# Antibody recognition of a charged helical surface on a NIPSNAP domain

A protein surface crowded with charges is costly to bind, because each group that gives up its water needs a suitable partner in return. This site, on a NIPSNAP domain-containing protein from Chloroflexota, mixes acidic and basic side chains along a helical face, with a small nonpolar patch at one edge. The binder is an antibody Fv made of VH and VL chains.

Target: MDQMRSYTINKGMMDSWIKLFESGIKPAHEAVGMPVVATWVNADHNQFIWVRRFPDGADVPAKESEFRESEGFKSLGTQPGDHIAKMDVQNLEQGKLAA

Starting design: VH: EVQLQQSGPELVQPGASVKISCKTSGYTFTKGAMHWVKQSHGKSLEWIGGILTRSDKTSYKQSFKDKATLTVDKSSSTAYMELNSLTSEDSAVYYCATIGLRYWGQGTLVTVSA VL: DILLTQSPAILSVSPGERVSFSCRASQSVLDELHWFQQRINGSPRLLIEYITNLASGIPSRFSGSGSGTDFTLTINSVESEDIADYYCQQSYGDGRTFGSGTKLEIK

The predicted pose of the binder on its target:
């Protein structure tokens, strides 16, 4: 299962956010087996859109709790939240496209 | 099935210490934190702290840093909370909870006699 | 120090009525707001996590809404088994805080 997350980033903080994401958030996800699949920044440069992947058959709420309580993520403190004005989250199933 | 089984009620004298156990089953003990919560009679819930069960790293609410000590025994999948220097203000029900606060123990009543 | 203010302290309703519980945070907690039920002599029970996500085994008459600092738990049609205390809880940052609770009474 993949999860798309759309973050509105506080004004002037996108470059700082990207550095934090690359140095901390992405490695913290990899450490618990929830790899970052893709990232985007919108044309107005105020939204960061990204997808993370859960292991096949995972209990998604339990895996989210494992991540949020992991050493890698907790070491970031309030830094992630300090950048984020708004969060939108969608759970995604694989699209059934013709082969 | 996730289960958290706490040790039984304690009646203790002021100044003593007590150690409450929380034995777990039905999930991977080392993948997260164990949290402890206090509820005094007629009052709301108060988070005491948590322990990362893999690394033993602890985090405490400031008011509990000198009161509570959290430990784990990985070989028995059991978490412990020790409360020291007990006073009547420590009389409460104490809960363990895990996978965030999704699964809860049954609570342990601690009564500190006058 | 994130404070969660719940209002009212007591809600008294008839069976089948719609009821809403209010929780207000002293600062933004993003999506880190959760709701618990505690029946008399029982342990807290997770109802809703991350504002809107119904926990496993919780009836669909429960729902959550809100954002940032203002959050609402709603029971669409109250049943007698819903007599309990209800708490909001935040997990933003390193600490966790519970609200003071709202007691639900059935007339």
């Amino acid at each position: 299962m993949d999860q798309m997350r759309s973050y509105t980033i506080n004004k002037g903080m996108m470059d700082s956010w990207i550095k934090l994401f690359e140095s901390g958030i992405k490695p913290a996800h990899e450490a618990v087996g929830m790899p970052v699949v893709a990232t985007w920044v919108n044309a107005d440069h105020n939204q960061f859109i990204w997808v993370r992947r859960f292991p096949d058959g995972a209990d998604v709420p339990a895996k989210e709790s494992e991540f949020r309580e992991s050493e890698g993520f907790k070491s970031l403190g309030t830094q992630p939240g300090d950048h984020i004005a708004k969060m939108d989250v969608q759970n995604l199933e694989q699209g059934k496209l013709a082969a | 099935e996730v289960q958290l089984q706490q040790s039984g009620p304690e009646l203790v004298q002021p100044g003593a210490s007590v150690k409450i156990s929380c034995k777990t089953s039905g999930y991977t003990f080392t993948k997260g934190a164990m949290h402890w919560v206090k509820q005094s009679h007629g009052k709301s819930l108060e988070w005491i702290g948590g322990i990362l069960t893999r690394s033993d790293k602890t985090s405490y609410k400031q008011s509990f840093k000198d009161k509570a000590t959290l430990t784990v025994d990985k070989s028995s999948s059991t978490a412990y909370m020790e409360l020291n220097s007990l006073t009547s203000e420590d009389s409460a029900v104490y809960y363990c909870a895990t996978i965030g606060l999704r699964y809860w123990g049954q609570g342990t009543l601690v009564t500190v006699s006058a | 120090d994130i404070l969660l203010t719940q209002s009212p302290a007591i809600l008294s309703v008839s069976p089948g009525e719609r009821v809403s519980f209010s929780c207000r945070a002293s600062q933004s907690v993003l999506d880190e707001l959760h709701w618990f039920q505690q029946r008399i002599n029982g342990s807290p029970r997770l109802l809703i996590e991350y504002i809107t996500n119904l926990a496993s085994g919780i009836p669909s008459r429960f729902s959550g809404s809100g954002s940032g600092t203002d959050f609402t738990l709603t029971i669409n049609s109250v049943e007698s088994e819903d007599i309990a205390d209800y708490y909001c809880q935040q997990s933003y940052g390193d600490g966790r805080t519970f609200g003071s609770g709202t007691k639900l009474e059935i007339k």

Numbering is sequential along each chain, and residues without a VH or VL label belong to the target. At the outset, VH H35 and VL R96 engage E69, VL E32 pairs with R68, and VL L30 rests on I84 and M87. Every structure and change in binding described here is computed, not measured.

## Step 1. VH position 32

With G to Q at position 32, in CDR-H1, binding is expected to increase over the starting design. Glycine only grazes E69, whereas glutamine hydrogen-bonds to S65 and the backbone of A62. These bonds appear to outweigh the loss of one between the VH A33 backbone and E69. The swap is carried forward in the running best.

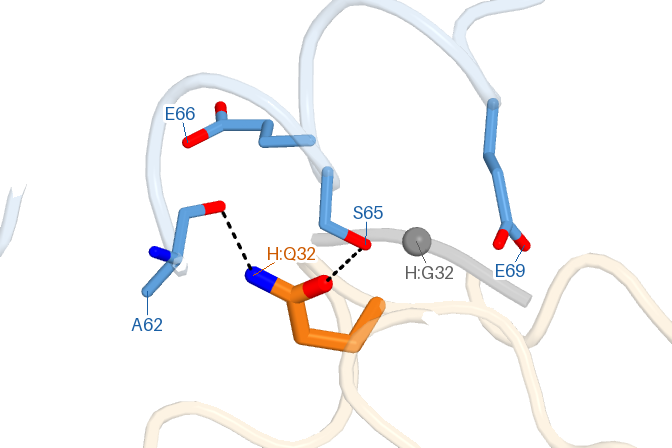
G to Q at VH position 32, with the old residue gray, the new one orange, and target residues A62, S65, E66 and E69 blue. Throughout, dashed lines are the polar contacts of just the one model drawn; some don't hold up in repeat predictions, and the text doesn't count them.

## Step 2. VH position 31

Evaluating K to S at position 31, in CDR-H1, gives poorer predicted binding. Lysine packs against E66, although it lies near the like-charged K63. Serine avoids that repulsion but hardly reaches E66, so the packing probably matters more. Lysine stays.

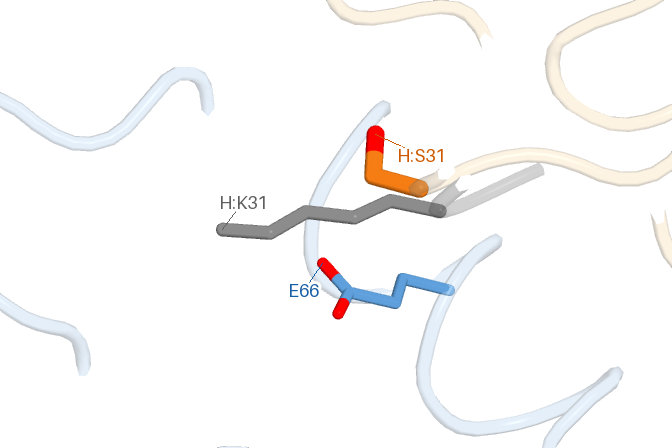
K to S at VH position 31, beside target E66.

## Step 3. VL position 31

Following D to L at position 31, in CDR-L1, predicted binding is greatly reduced. Aspartate makes only glancing contact with M87. The leucine variant yields no reliable bound arrangement, so its contacts cannot explain the loss. It is discarded.

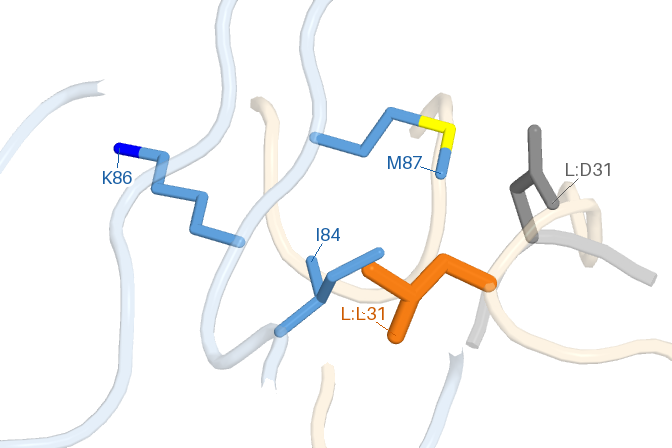
D to L at VL position 31, with target I84, K86 and M87.

## Step 4. VH position 99

For this binder, I to L at position 99, in CDR-H3, is predicted to hinder binding severely. Both isomers pack on A62. Elsewhere, VH L52 loses its packing on E69 and K74, while VL D31 gains a salt bridge to R68. Moving the side-chain branch may shift how the Fv sits, though the contacts do not account for so large a penalty. Isoleucine stays.

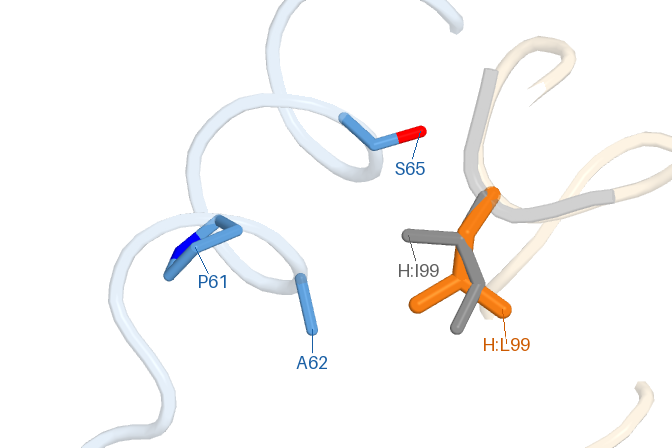
I to L at VH position 99, with target P61, A62 and S65.

## Step 5. VH position 52

The prediction for L to Y at position 52, in CDR-H2, is essentially unaltered binding. Leucine packs on E69 and K74, and the larger ring covers S70, E71 and K74. VH Q32 loses both hydrogen bonds, but new polar contacts form, including a salt bridge from VL D31 to R68. Gains and losses seem to cancel, and leucine is kept.

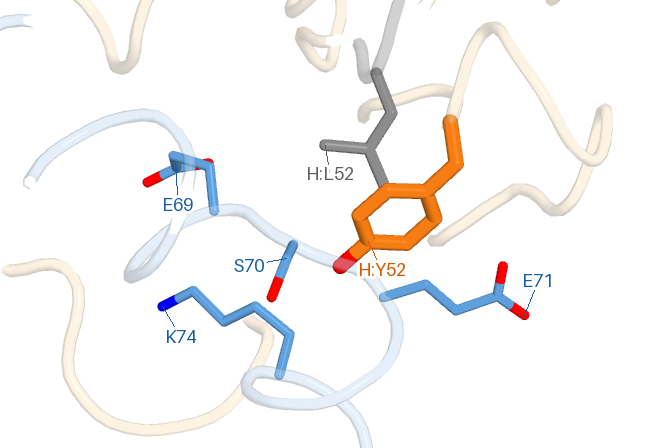
L to Y at VH position 52, with target E69, S70, E71 and K74.

## Step 6. VH position 100

With G to D at position 100, in CDR-H3, affinity is estimated to be lower than that of the running best. The backbone hydrogen bond to S65 survives, and aspartate adds packing there. However, it also brings a carboxylate close to E69, and repulsion is the likely cost. Glycine stays.

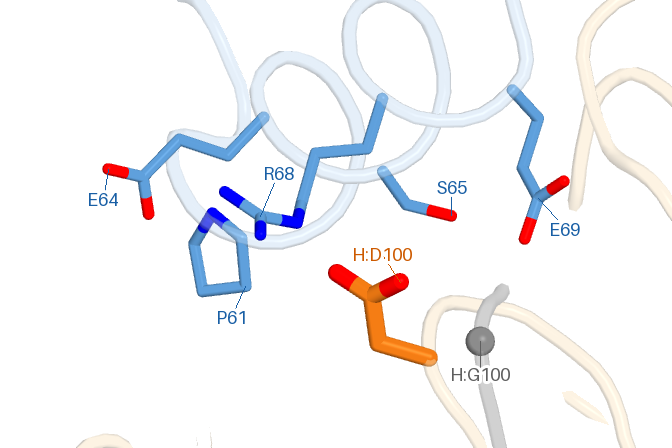
G to D at VH position 100, with target P61, E64, S65, R68 and E69.

## Step 7. VH position 54

Once R to K at position 54, in CDR-H2, is considered, binding is expected to stay about level. Neither side chain touches the target consistently, and the charge is conserved. The swap is not adopted.

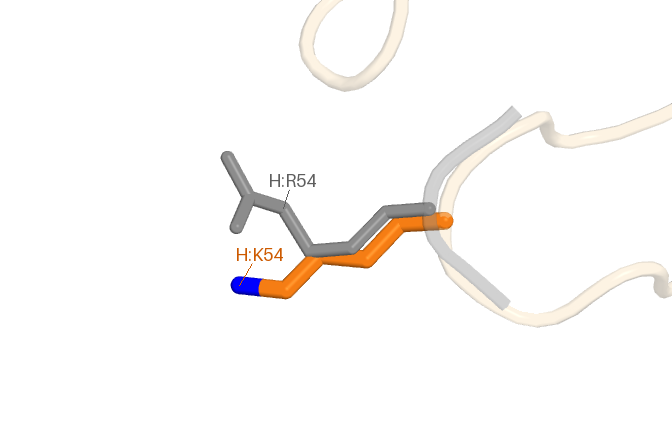
R to K at VH position 54, with no target residue near enough to draw.

## Step 8. VL position 31

Assessing D to E at position 31, in CDR-L1, leaves computed binding nearly unchanged. Where aspartate grazes M87, the longer glutamate packs on it and reaches R5 for a salt bridge, with no evident net gain. Taken with step 3, this suggests that an acid of either length suits this spot near target arginines. Aspartate remains.

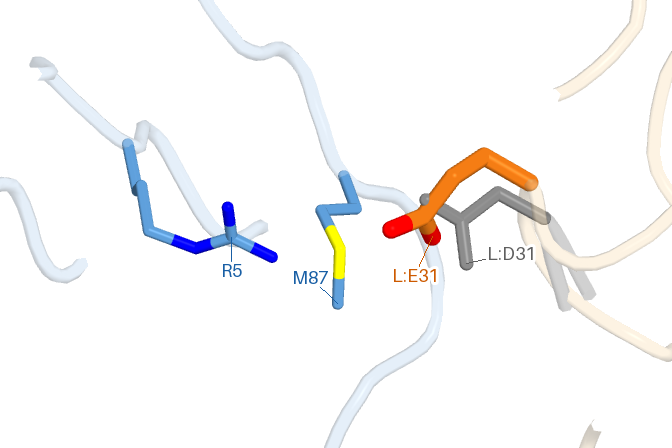
D to E at VL position 31, with target R5 and M87.

## Step 9. VL position 92

Following Y to W at position 92, in CDR-L3, modelled binding is reduced. Tyrosine packs on G81, and tryptophan extends that contact to T78. The contacts offer no clear cause, though the wider ring may fit less comfortably against the helix. Tyrosine stays.

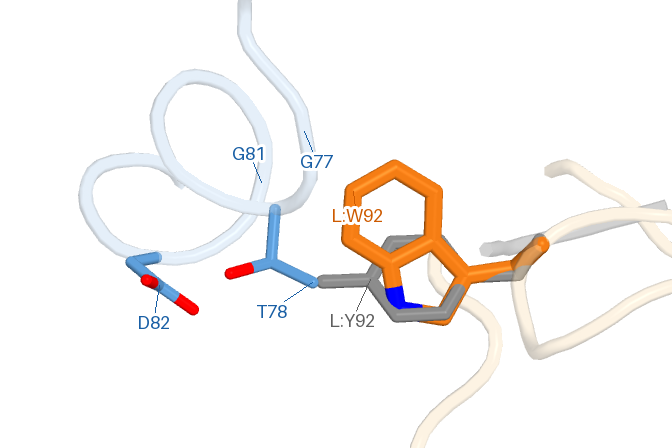
Y to W at VL position 92, with target G77, T78, G81 and D82.

## Step 10. VH position 31

For this binder, K to H at position 31, in CDR-H1, is predicted to be roughly neutral. Histidine keeps the packing on E66 without lysine's like-charge approach to K63. Since serine loses that packing and fares worse, reach seems more important here than a full positive charge. Lysine is retained.

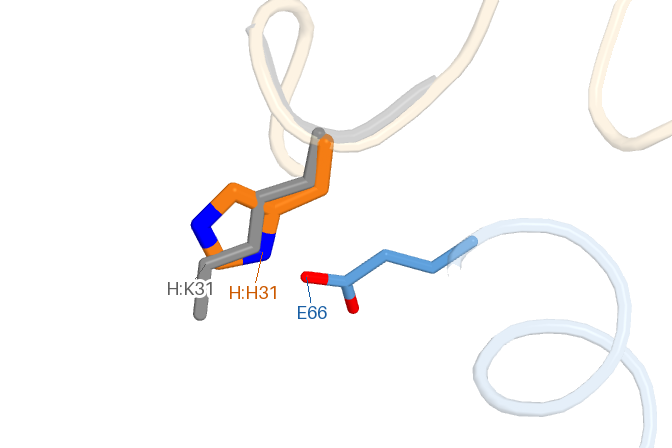
K to H at VH position 31, beside target E66.

## Step 11. VL position 96

The computed result for R to K at position 96, in CDR-L3, is little change in binding. Either base forms the salt bridge to E69, so charge appears to be what counts. Meanwhile, VH R102 replaces VH Q32 as a hydrogen-bond partner of S65. Arginine remains.

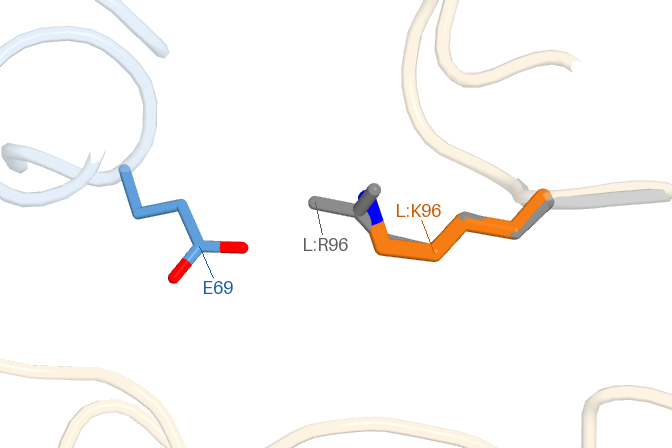
R to K at VL position 96, beside target E69.

## Step 12. VL position 94

With D to N at position 94, in CDR-L3, affinity is estimated to be higher than that of the running best. Aspartate has no lasting contact, while asparagine packs on K74 and hydrogen-bonds to its backbone. VL Y92 also gains packing on T78 and a hydrogen bond to D82. An amide can donate hydrogen bonds and sheds water more easily than a carboxylate, which may let the loop settle closer. The swap joins the running best.

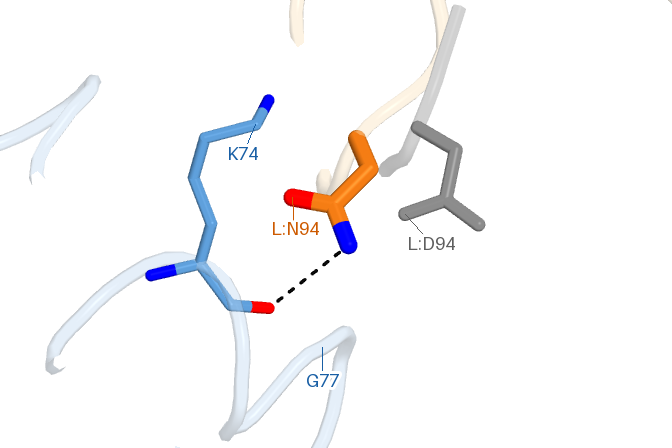
D to N at VL position 94, with target K74 and G77.

## Step 13. VL position 54

Once L to S at position 54, in CDR-L2, is considered, binding is expected to remain much the same. Neither residue makes a steady contact, which probably explains why size and polarity matter so little. Leucine is kept.

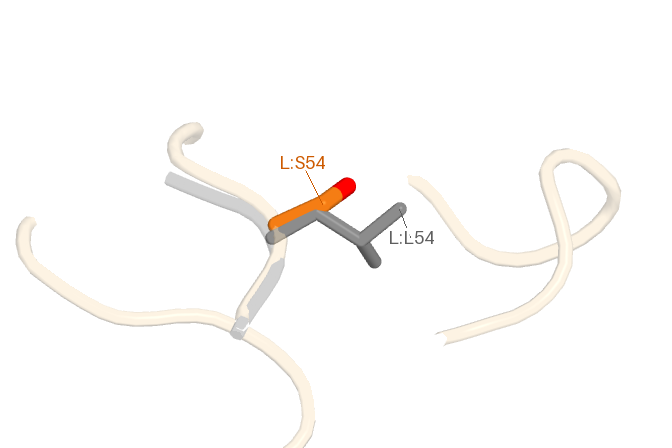
L to S at VL position 54, with no target residue near enough to draw.

## Step 14. VL position 30

On evaluating L to P at position 30, in CDR-L1, binding is predicted to weaken. Leucine covers G81, I84 and M87, but proline misses I84. VL N94 also loses hold of K74, and the VL S91 backbone loses its hydrogen bond to R68. New salt bridges from VL D31 to R5 and R68 apparently cannot compensate. Leucine stays.

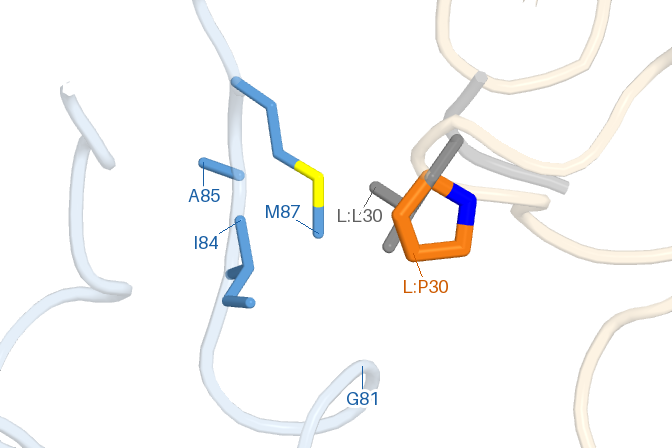
L to P at VL position 30, with target G81, I84, A85 and M87.

## Step 15. VH position 52

Following L to K at position 52, in CDR-H2, predicted binding falls. Lysine trades leucine's packing on E71 and K74 for a salt bridge to E71. Other contacts shift too, and VH Q32 loses its bond to S65. Because tyrosine is tolerated, this position seems to favor a broad packing surface over an ion pair. The swap is dropped.

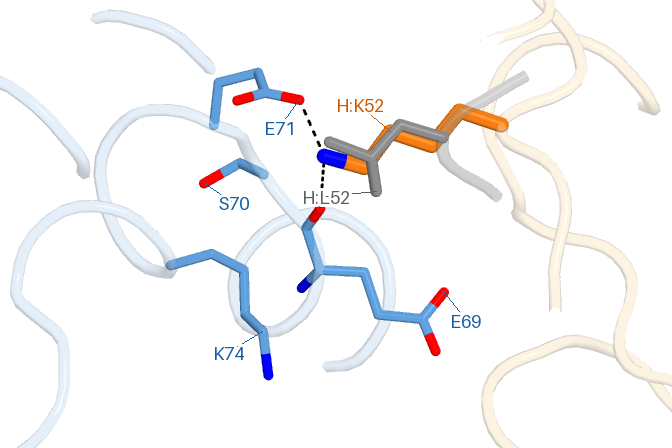
L to K at VH position 52, with target E69, S70, E71 and K74.

## Step 16. VL position 50

For this binder, Y to R at position 50, in CDR-L2, is predicted to help binding. In the running best, tyrosine only brushes R68, whereas arginine forms a salt bridge to E64. The framework residue VL E49 now lies near E64 too, a repulsion that the new positive charge may soften. The swap is carried forward.

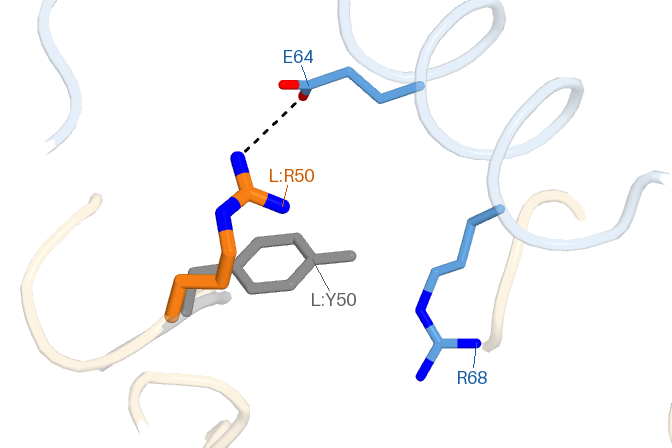
Y to R at VL position 50, with target E64 and R68.

## Step 17. VL position 30

The prediction for L to F at position 30, in CDR-L1, is greatly impaired binding. Phenylalanine touches the same G81, I84 and M87 as leucine. However, VL Y92 loses its hydrogen bonds to D82, and the VL G93 backbone its bond to R68. As with proline, a change of shape here seems to unsettle neighboring CDR-L3. Leucine stays.

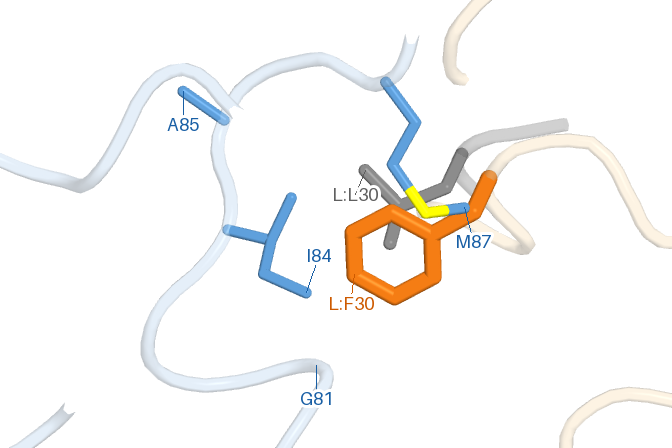
L to F at VL position 30, with target G81, I84, A85 and M87.

## The resulting design

The best design overall is that of step 16, which combines G to Q at VH position 32, D to N at VL position 94 and Y to R at VL position 50. Its interface is modelled with confidence, and its predicted binding is far better than at the start.

Final design: VH: EVQLQQSGPELVQPGASVKISCKTSGYTFTKQAMHWVKQSHGKSLEWIGGILTRSDKTSYKQSFKDKATLTVDKSSSTAYMELNSLTSEDSAVYYCATIGLRYWGQGTLVTVSA VL: DILLTQSPAILSVSPGERVSFSCRASQSVLDELHWFQQRINGSPRLLIERITNLASGIPSRFSGSGSGTDFTLTINSVESEDIADYYCQQSYGNGRTFGSGTKLEIK

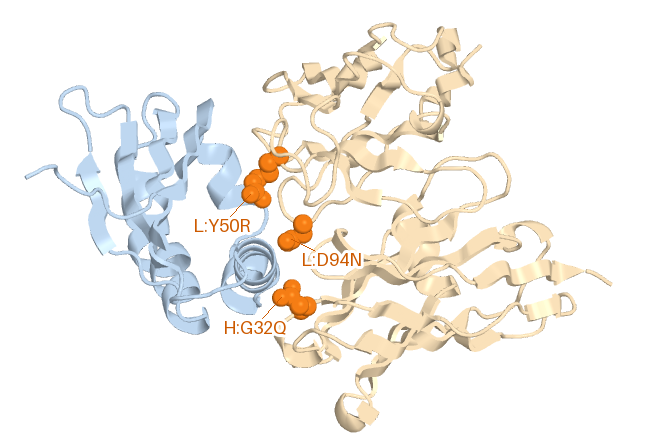
The final complex, with the target pale blue, the binder pale orange and the changed side chains as orange spheres.

## What this target asks of a binder

The predictions favor complementary partners along the charged face: arginine at VL 50 for E64, either arginine or lysine at VL 96 for E69, and an acid at VL 31. VL E32 with R68, VH H35 with E69 and VH S55 with E71 complete this network, though they are untested by swaps. Neutral amides are favored at VH 32 and VL 94, where they reach the target's backbone.

The packing positions appear sensitive to shape. The models prefer leucine at VL 30, isoleucine at VH 99, tyrosine at VL 92, leucine or tyrosine at VH 52, and a side chain long enough to reach E66 at VH 31. They disfavor an acid at VH 100 beside E69, leucine in place of the acid at VL 31, and a salt bridge bought at the expense of packing at VH 52. The swaps at position 54 of either chain, which makes no steady contact, bring no predicted benefit.